Biochemist: The target is the bacterial UPF0102 protein UT41_C0001G0004, or possibly one domain of it: MTDHLQTGSLGEDVACAYLSSIGYTILSRNAREKFGEIDIIAKDPDGILVFVEVKTLSSPEFLFPEDNLTRAKFKKLSRTCLAYANAHPELVDSQLGWRIDLVAIVVNPPYSTTPDAHLFQYGKNNFAISHYKNISLA

Our first working design is this 93-residue minibinder: MSVEQAEADAEERLAALRRKAREIYELFEDAEGRDEAKEKLKELMEEVEEQAEEIIEELREAGEEESYINFFAIQLNLVFLFLATMLAYLEAQ

Folding the sequences together gives this model.
Amino acid sequence: MTDHLQTGSLGEDVACAYLSSIGYTILSRNAREKFGEIDIIAKDPDGILVFVEVKTLSSPEFLFPEDNLTRAKFKKLSRTCLAYANAHPELVDSQLGWRIDLVAIVVNPPYSTTPDAHLFQYGKNNFAISHYKNISLA
Amino acid sequence: MSVEQAEADAEERLAALRRKAREIYELFEDAEGRDEAKEKLKELMEEVEEQAEEIIEELREAGEEESYINFFAIQLNLVFLFLATMLAYLEAQ
């Protein structure tokens, strides 16, 4: 099957290319902060600071327990994002704030398995992208 | 049921669905198991849909925040999408 490390890196590359194609500006990748790592940091077209979690669904690694995005892991991600925002107040719009998105990627689907997926060609491969905006917990 | 108990139940049920998906993926790599994998995928996809409806309603009835319900629904949908993708690959061969 596919190499997890190569597939994971490809997933982030594809996510960045997709986000750029819809008007996002990529600020950073694999950013480390006090509480952990953030996959992608970007600005959306309206200037909102967006932290993006990337999931590649074409690999069995997605189903491993350590890859499960539990409430506890998401709270830790949220604290990491908050720490970044606090350290970079110039990136945060005072009225719009910041948010967390999730981008799910399927590699080379033989056909679309969801009507809302964005089909995206990148390099030699085709991808189906599902973009979930604002997955923040209250 | 309390919100905390409903959350714990939801998390446990999601973990169980993910374990079942992993077991089917192991059949995927075995040529003799391909037809069995297709049938198990279809069955699990139906189970995911049924459990998703139940879990969402239980969280809502317990008084859970809509933001958490949405977050959890996304996690269930990712499992469903993974299963649908595996089925699509098997059917295309």
């Amino acid at each position: 099957m596919t190499d997890h490390l190569q597939t994971g890196s490809l997933g982030e590359d594809v996510a960045c290319a997709y986000l750029s194609s819809i008007g996002y500006t990529i600020l950073s990748r694999n950013a480390r902060e006090k509480f952990g790592e953030i996959d992608i940091i970007a600005k959306d077209p309206d200037g909102i600071l967006v932290f993006v979690e990337v999931k590649t669904l074409s690999s069995p690694e997605f189903l491993f327990p350590e890859d499960n995005l539990t409430r506890a892991k998401f709270k830790k991600l949220s604290r990491t994002c908050l720490a970044y925002a606090n350290a970079h107040p110039e990136l945060v719009d005072s009225q719009l704030g910041w948010r967390i998105d999730l981008v799910a990627i399927v590699v080379n689907p033989p056909y679309s398995t969801t009507p809302d997926a964005h089909l995206f060609q990148y390099g030699k491969n085709n991808f189906a992208i599902s973009h979930y905006k604002n997955i923040s917990l209250a | 049921m309390s919100v905390e108990q409903a959350e714990a139940d939801a998390e446990e049920r999601l973990a169980a669905l993910r374990r079942k998906a992993r077991e089917i993926y192991e059949l995927f790599e075995d040529a003799e198991g391909r037809d069995e994998a297709k049938e198990k995928l279809k069955e699990l996809m139906e189970e995911v849909e049924e459990q998703a409806e139940e879990i969402i309603e239980e969280l809502r009835e317990a008084g859970e925040e809509e933001s958490y319900i949405n977050f959890f629904a996304i996690q269930l949908n990712l499992v469903f999408l993974f299963l649908a993708t595996m089925l699509a690959y098997l059917e295309a061969q």

What is its site like?

Structural biologist: It spans a hydrophobic patch around target L57, F62 and L63, a region bearing R71, F74 and Y132, and a loop around P110. Binder helix 3, including positions 67 to 92, covers most of it, helped by helix 1, including positions 7 to 25. The structures and binding effects are computed rather than measured, and may be mistaken.

Biochemist: Do Y to E at position 68, F to Y at position 82 and Y to F at position 89 make a better or worse binder? Y68 touches target R71, F82 the hydrophobic patch, and Y89 the target backbone at V107 and N108.

Structural biologist: A much worse one, by prediction. E68 forms a salt bridge with target R71, but Y82 only grazes the patch and F89 loses the backbone hydrogen bonds. A hydroxyl may be unwelcome at 82 and useful at 89.

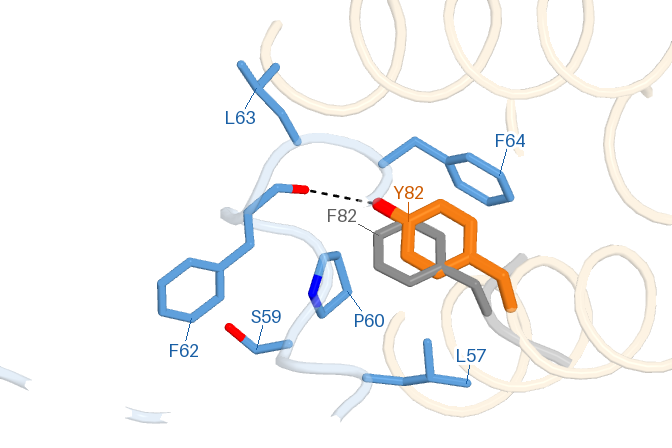
F to Y at position 82 near target L57, F62 and L63, with the old side chain gray, the new orange and target residues blue. Each close-up shows one of several predicted models, with close polar atoms joined by dashes; a bond that most other predictions lack is treated as absent in the text.

Biochemist: What is the impact of A to K at position 21, L to V at position 81 and A to K at position 92? A21 touches target L63, L81 target L57, V106, T113 and T114, and A92 target P110.

Structural biologist: Predicted binding strength decreases sharply. The binder shifts, K21 meets target P65, and V81 keeps only target T114. Lysine may be too bulky at 21, though no swap is isolated.

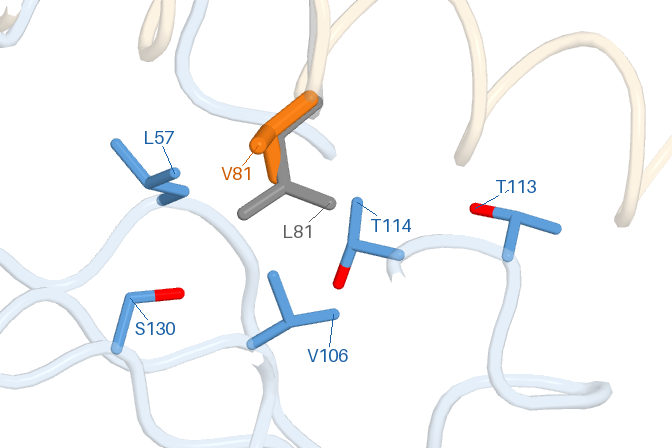
L to V at position 81 near target L57, V106 and T114.

Biochemist: Do R to F at position 22 and L to I at position 78 hurt? R22 contacts target L63 and P65, and L78 target F62, L102 and Y132.

Structural biologist: Yes, predicted binding suffers. F22 moves to target P60, and I78 trades target Y132 for L57. Isoleucine's earlier branching may fit less well.

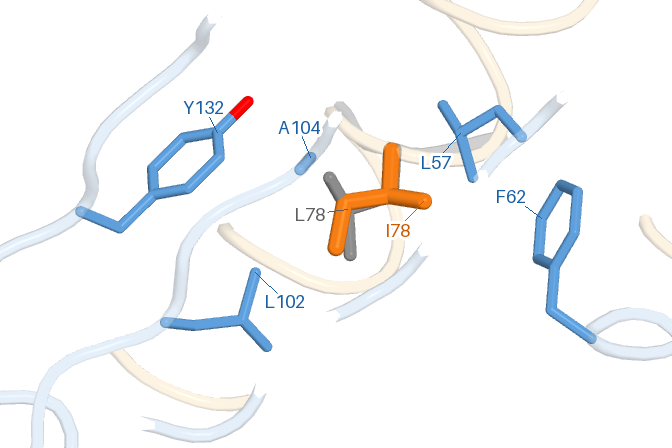
L to I at position 78 near target F62, L102 and Y132.

Biochemist: Evaluate I to A at position 74 with Y to E at position 89. I74 rests against target Y132 and I135, while Y89 bonds to the target backbone.

Structural biologist: It is expected to underperform the working design badly. A74 loses target I135 and E89 loses those hydrogen bonds, probably because both lack reach.

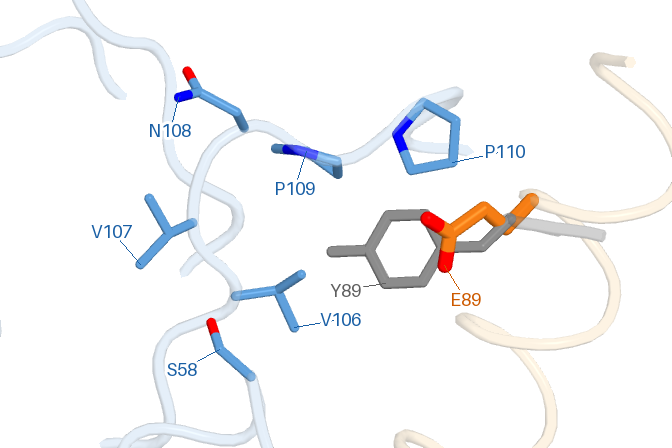
Y to E at position 89 near target V107, N108 and P110.

Biochemist: Is affinity enhanced by Y to S at position 25, F to Q at position 71 and Y to I at position 89? Y25 touches target P60, F71 target L69, T70 and F74, and Y89 the target's P110 loop.

Structural biologist: No, modelled affinity is greatly diminished. Q71 bonds to the backbone of target I135, but I89 makes no hydrogen bonds. Removing three aromatic rings plausibly costs too much packing.

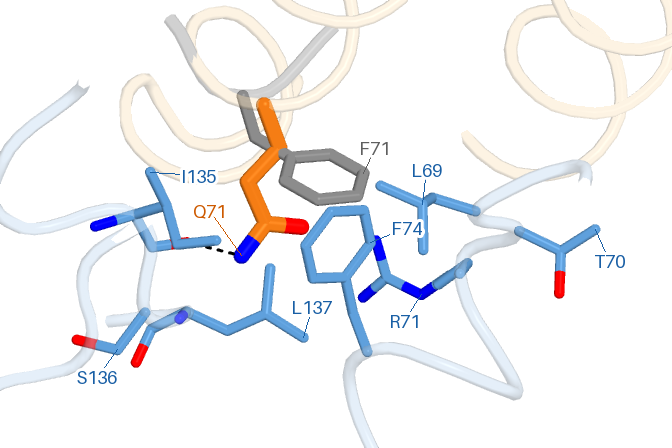
F to Q at position 71 near target L69, F74 and I135.

Biochemist: Which way, if any, do L to T at position 78 and E to I at position 91 move binding? L78 sits among target F62, L102 and Y132, and E91 hydrogen-bonds to target Y111.

Structural biologist: Steeply downward, in the prediction. T78 keeps only target F62, and I91 has no lasting partner. Either loss could be responsible.

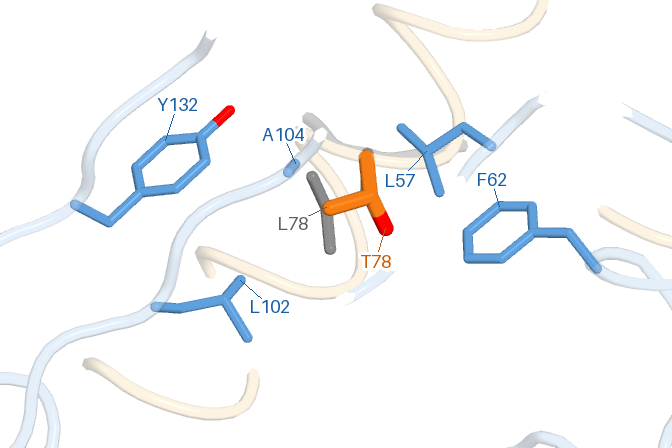
L to T at position 78 near target F62, L102 and Y132.

Biochemist: Is the binder better or worse with E to G at position 7, R to H at position 18 and Y to L at position 68? E7 and Y68 contact target R71, and R18 bonds to the target backbone at F62 and F64.

Structural biologist: Worse, as computed. L68 still touches target R71, but position 7 loses its salt bridge there. H18 lacks the backbone bonds, probably being too short.

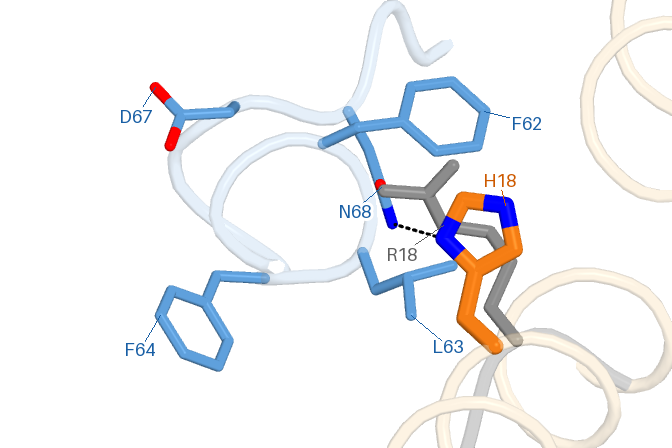
R to H at position 18 near target F62, F64 and N68.

Biochemist: Identify the impact of E to L at position 7 and A to L at position 21. They currently touch target R71 and L63, respectively.

Structural biologist: Computed binding strength falls greatly. The salt bridge disappears, and although L21 keeps target L63, binder L78 loses target L102 and Y132. Lost charge pairing or crowding could explain it.

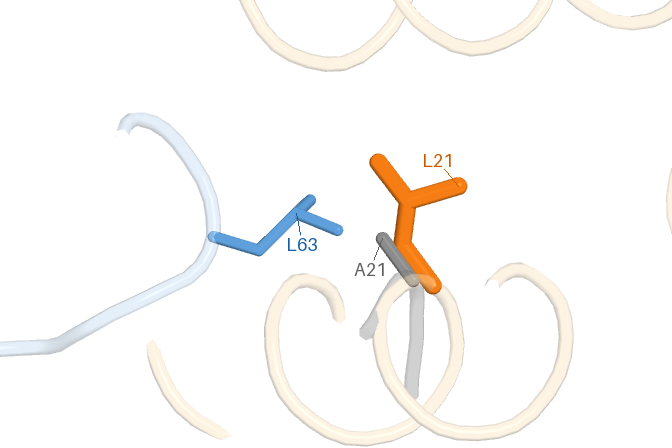
A to L at position 21 near target L63.

Biochemist: Before I order R to F at position 22 with A to M at position 88, does it hurt? R22 meets target L63 and P65, and A88 target P110 and Y111.

Structural biologist: No, it is predicted to be essentially neutral, so the working design stays. F22 lies against target P60, L63 and F64, and M88 adds target T113. Extra packing may offset the lost hydrogen bond to target L63.

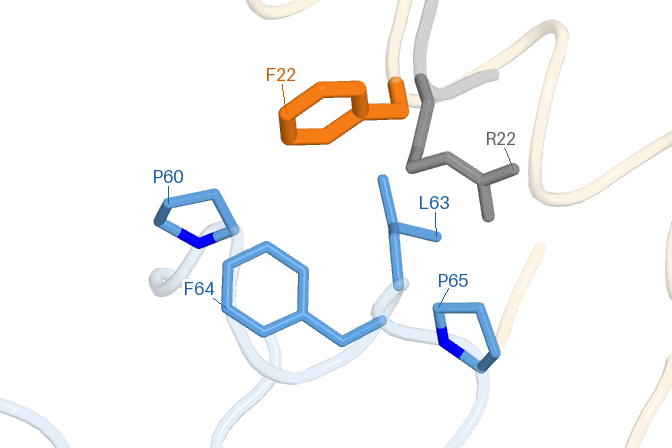
R to F at position 22 near target P60, L63 and F64.

Biochemist: How does Y to F at position 68 with F to H at position 82 compare? Y68 leans on target R71, and F82 on the hydrophobic patch.

Structural biologist: It is expected to fall far short. F68 retains its contact, but H82 loses target L57. Histidine may be too polar for this patch.

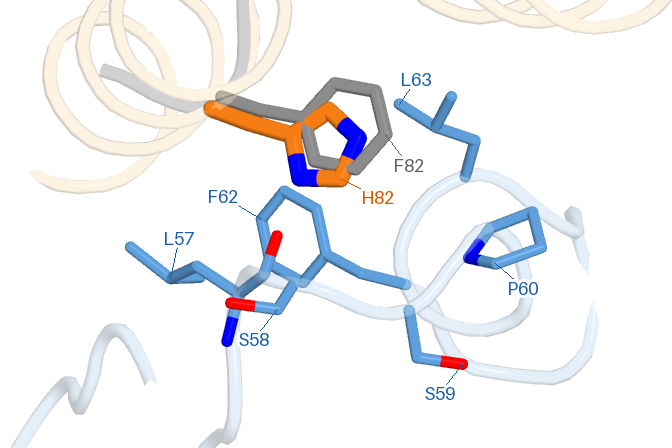
F to H at position 82 near target L57, F62 and L63.

Biochemist: Do A to E at position 15, F to W at position 71 and L to I at position 81 enhance affinity? A15 has no stable contact, F71 touches target L69, T70 and F74, and L81 target L57, V106, T113 and T114.

Structural biologist: Yes, predicted affinity is enhanced, and this becomes the working design. W71 adds target R71 and L137, E15 skims target P65 and N68, and I81 keeps only target L57 and T114. The larger ring plausibly helps, though the swaps share the credit.

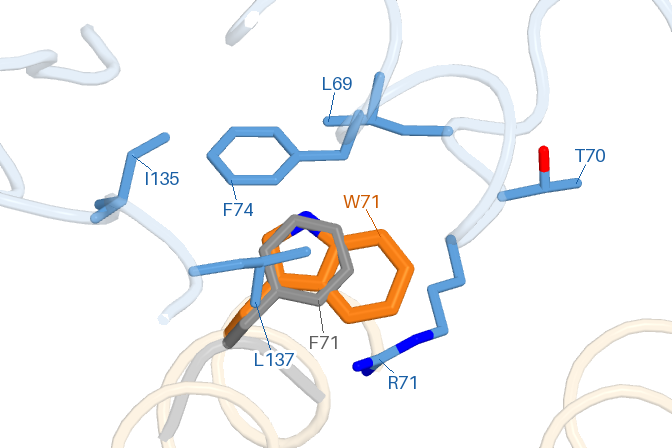
F to W at position 71 near target L69, F74 and L137.

Biochemist: In what direction do F to I at position 82 and A to G at position 88 move binding? F82 now covers target L57, S59, P60, F62 and L63, and A88 target P110 and Y111.

Structural biologist: Downward, as modelled. I82 keeps only target L57 and S59, and G88 just brushes target P110. Both probably bury less surface.

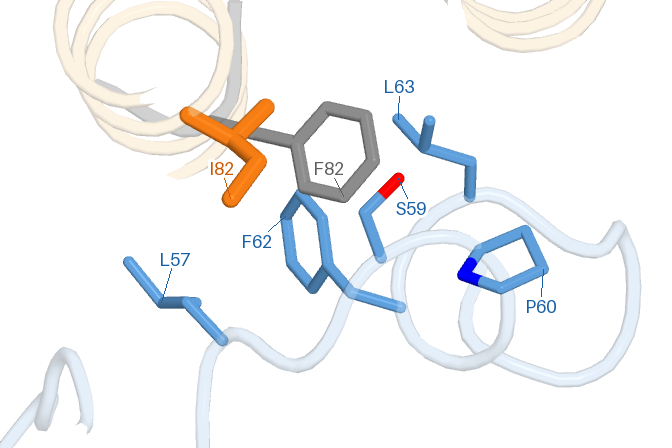
F to I at position 82 near target L57, S59 and F62.

Biochemist: Do R to L at position 22 and Q to R at position 75 give a better or worse binder? R22 contacts target L63 and P65, while Q75 grazes target L69.

Structural biologist: A better one is predicted, so both swaps join the working design. L22 nestles against target L63 and F64, and R75 hydrogen-bonds to target N68 and the L69 backbone. Leucine seems to suit its nonpolar neighbours, and arginine's length may bring polar partners within reach.

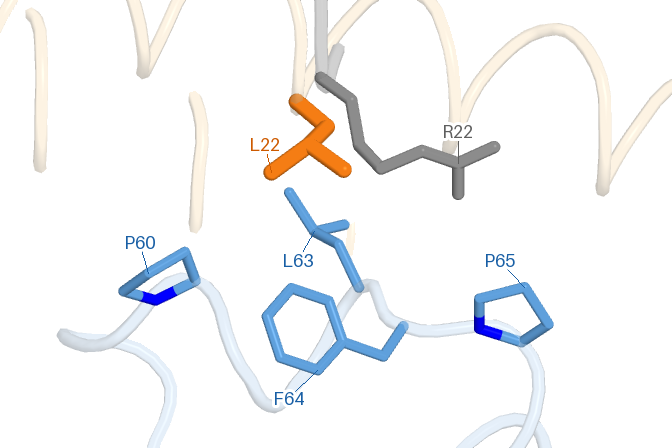
R to L at position 22 near target L63 and F64.

Biochemist: Evaluate E to P at position 65, in a binder loop, with V to L at position 79. E65 skims target A138, and V79 rests on target F62.

Structural biologist: It is predicted to trail the working design by far. P65 has no lasting contact, and L79 only brushes target F62 and L63. Proline may strain the loop, or leucine may fit poorly.

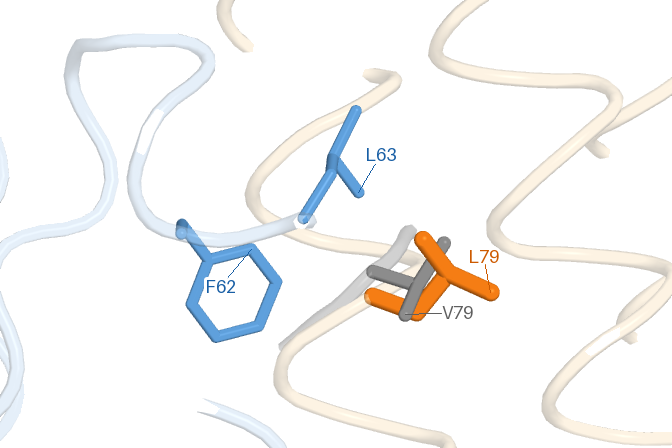
V to L at position 79 near target F62 and L63.

Biochemist: Is binding hurt by E to A at position 15, E to L at position 65 and S to A at position 67? E15 now hydrogen-bonds to target N68, and the others lightly touch the target's tail.

Structural biologist: Yes, computed binding suffers. A67 settles against target L137 and L65 grazes it, but that apparently cannot repay the hydrogen bond lost at 15.

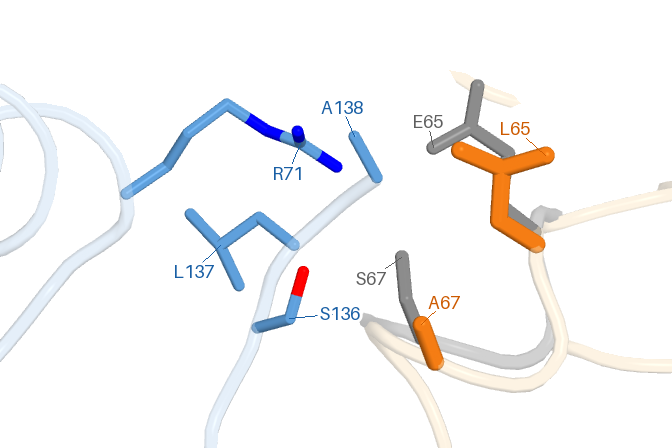
S to A at position 67 and E to L at position 65 near target L137 and A138.

Biochemist: How does I to L at position 74 with I to R at position 81 compare? I74 touches target Y132, and I81 target L57 and T114.

Structural biologist: It is expected to underperform. Those contacts persist and R81 adds hydrogen bonds to target S130 and Y132, but binder L78 loses target Y132 and binder W71 loses a backbone bond to target L69. The swaps may unsettle neighbouring contacts.

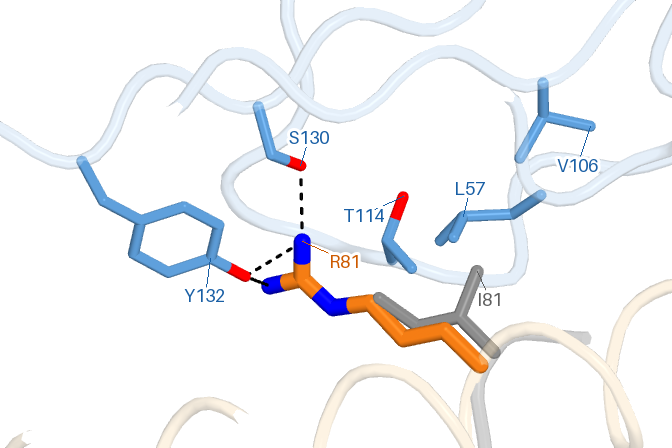
I to R at position 81 near target T114, S130 and Y132.

Biochemist: Which design is best overall?

Structural biologist: The one carrying E15, L22, W71, R75 and I81. It has a confidently modelled interface and is predicted to bind better than the start: MSVEQAEADAEERLEALRRKALEIYELFEDAEGRDEAKEKLKELMEEVEEQAEEIIEELREAGEEESYINWFAIRLNLVFIFLATMLAYLEAQ

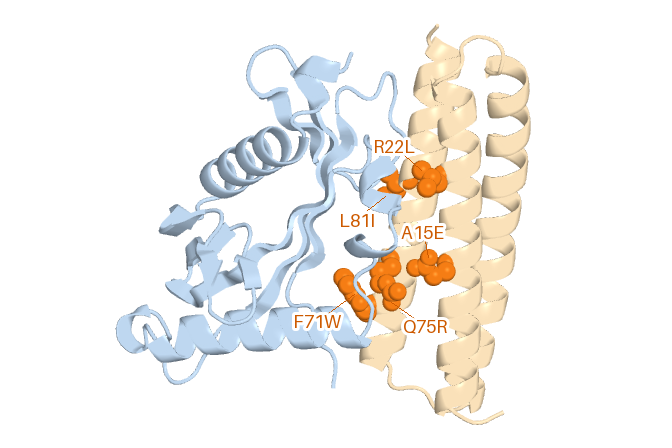
The final complex, with the target pale blue, the binder pale orange and side chains that differ from the start as orange spheres.

Biochemist: What does this target want from a binder?

Structural biologist: The swaps come in groups, so individual preferences are inferences. On binder helix 3, the predictions favor a large aromatic at 71 against target F74, leucine at 78 between target F62 and Y132, phenylalanine at 82 on the hydrophobic patch, and tyrosine at 89 bonding to the target backbone. Aliphatic residues at 22, 74, 79 and 81 complete the packing.

Around that core, they favor binder E7 pairing with target R71, binder E15 and R75 bonding to target N68, and binder R18 reaching the target backbone. They disfavor designs with bulk at 21, proline at 65, smaller or more polar residues at 78 and 82, or no tyrosine at 89.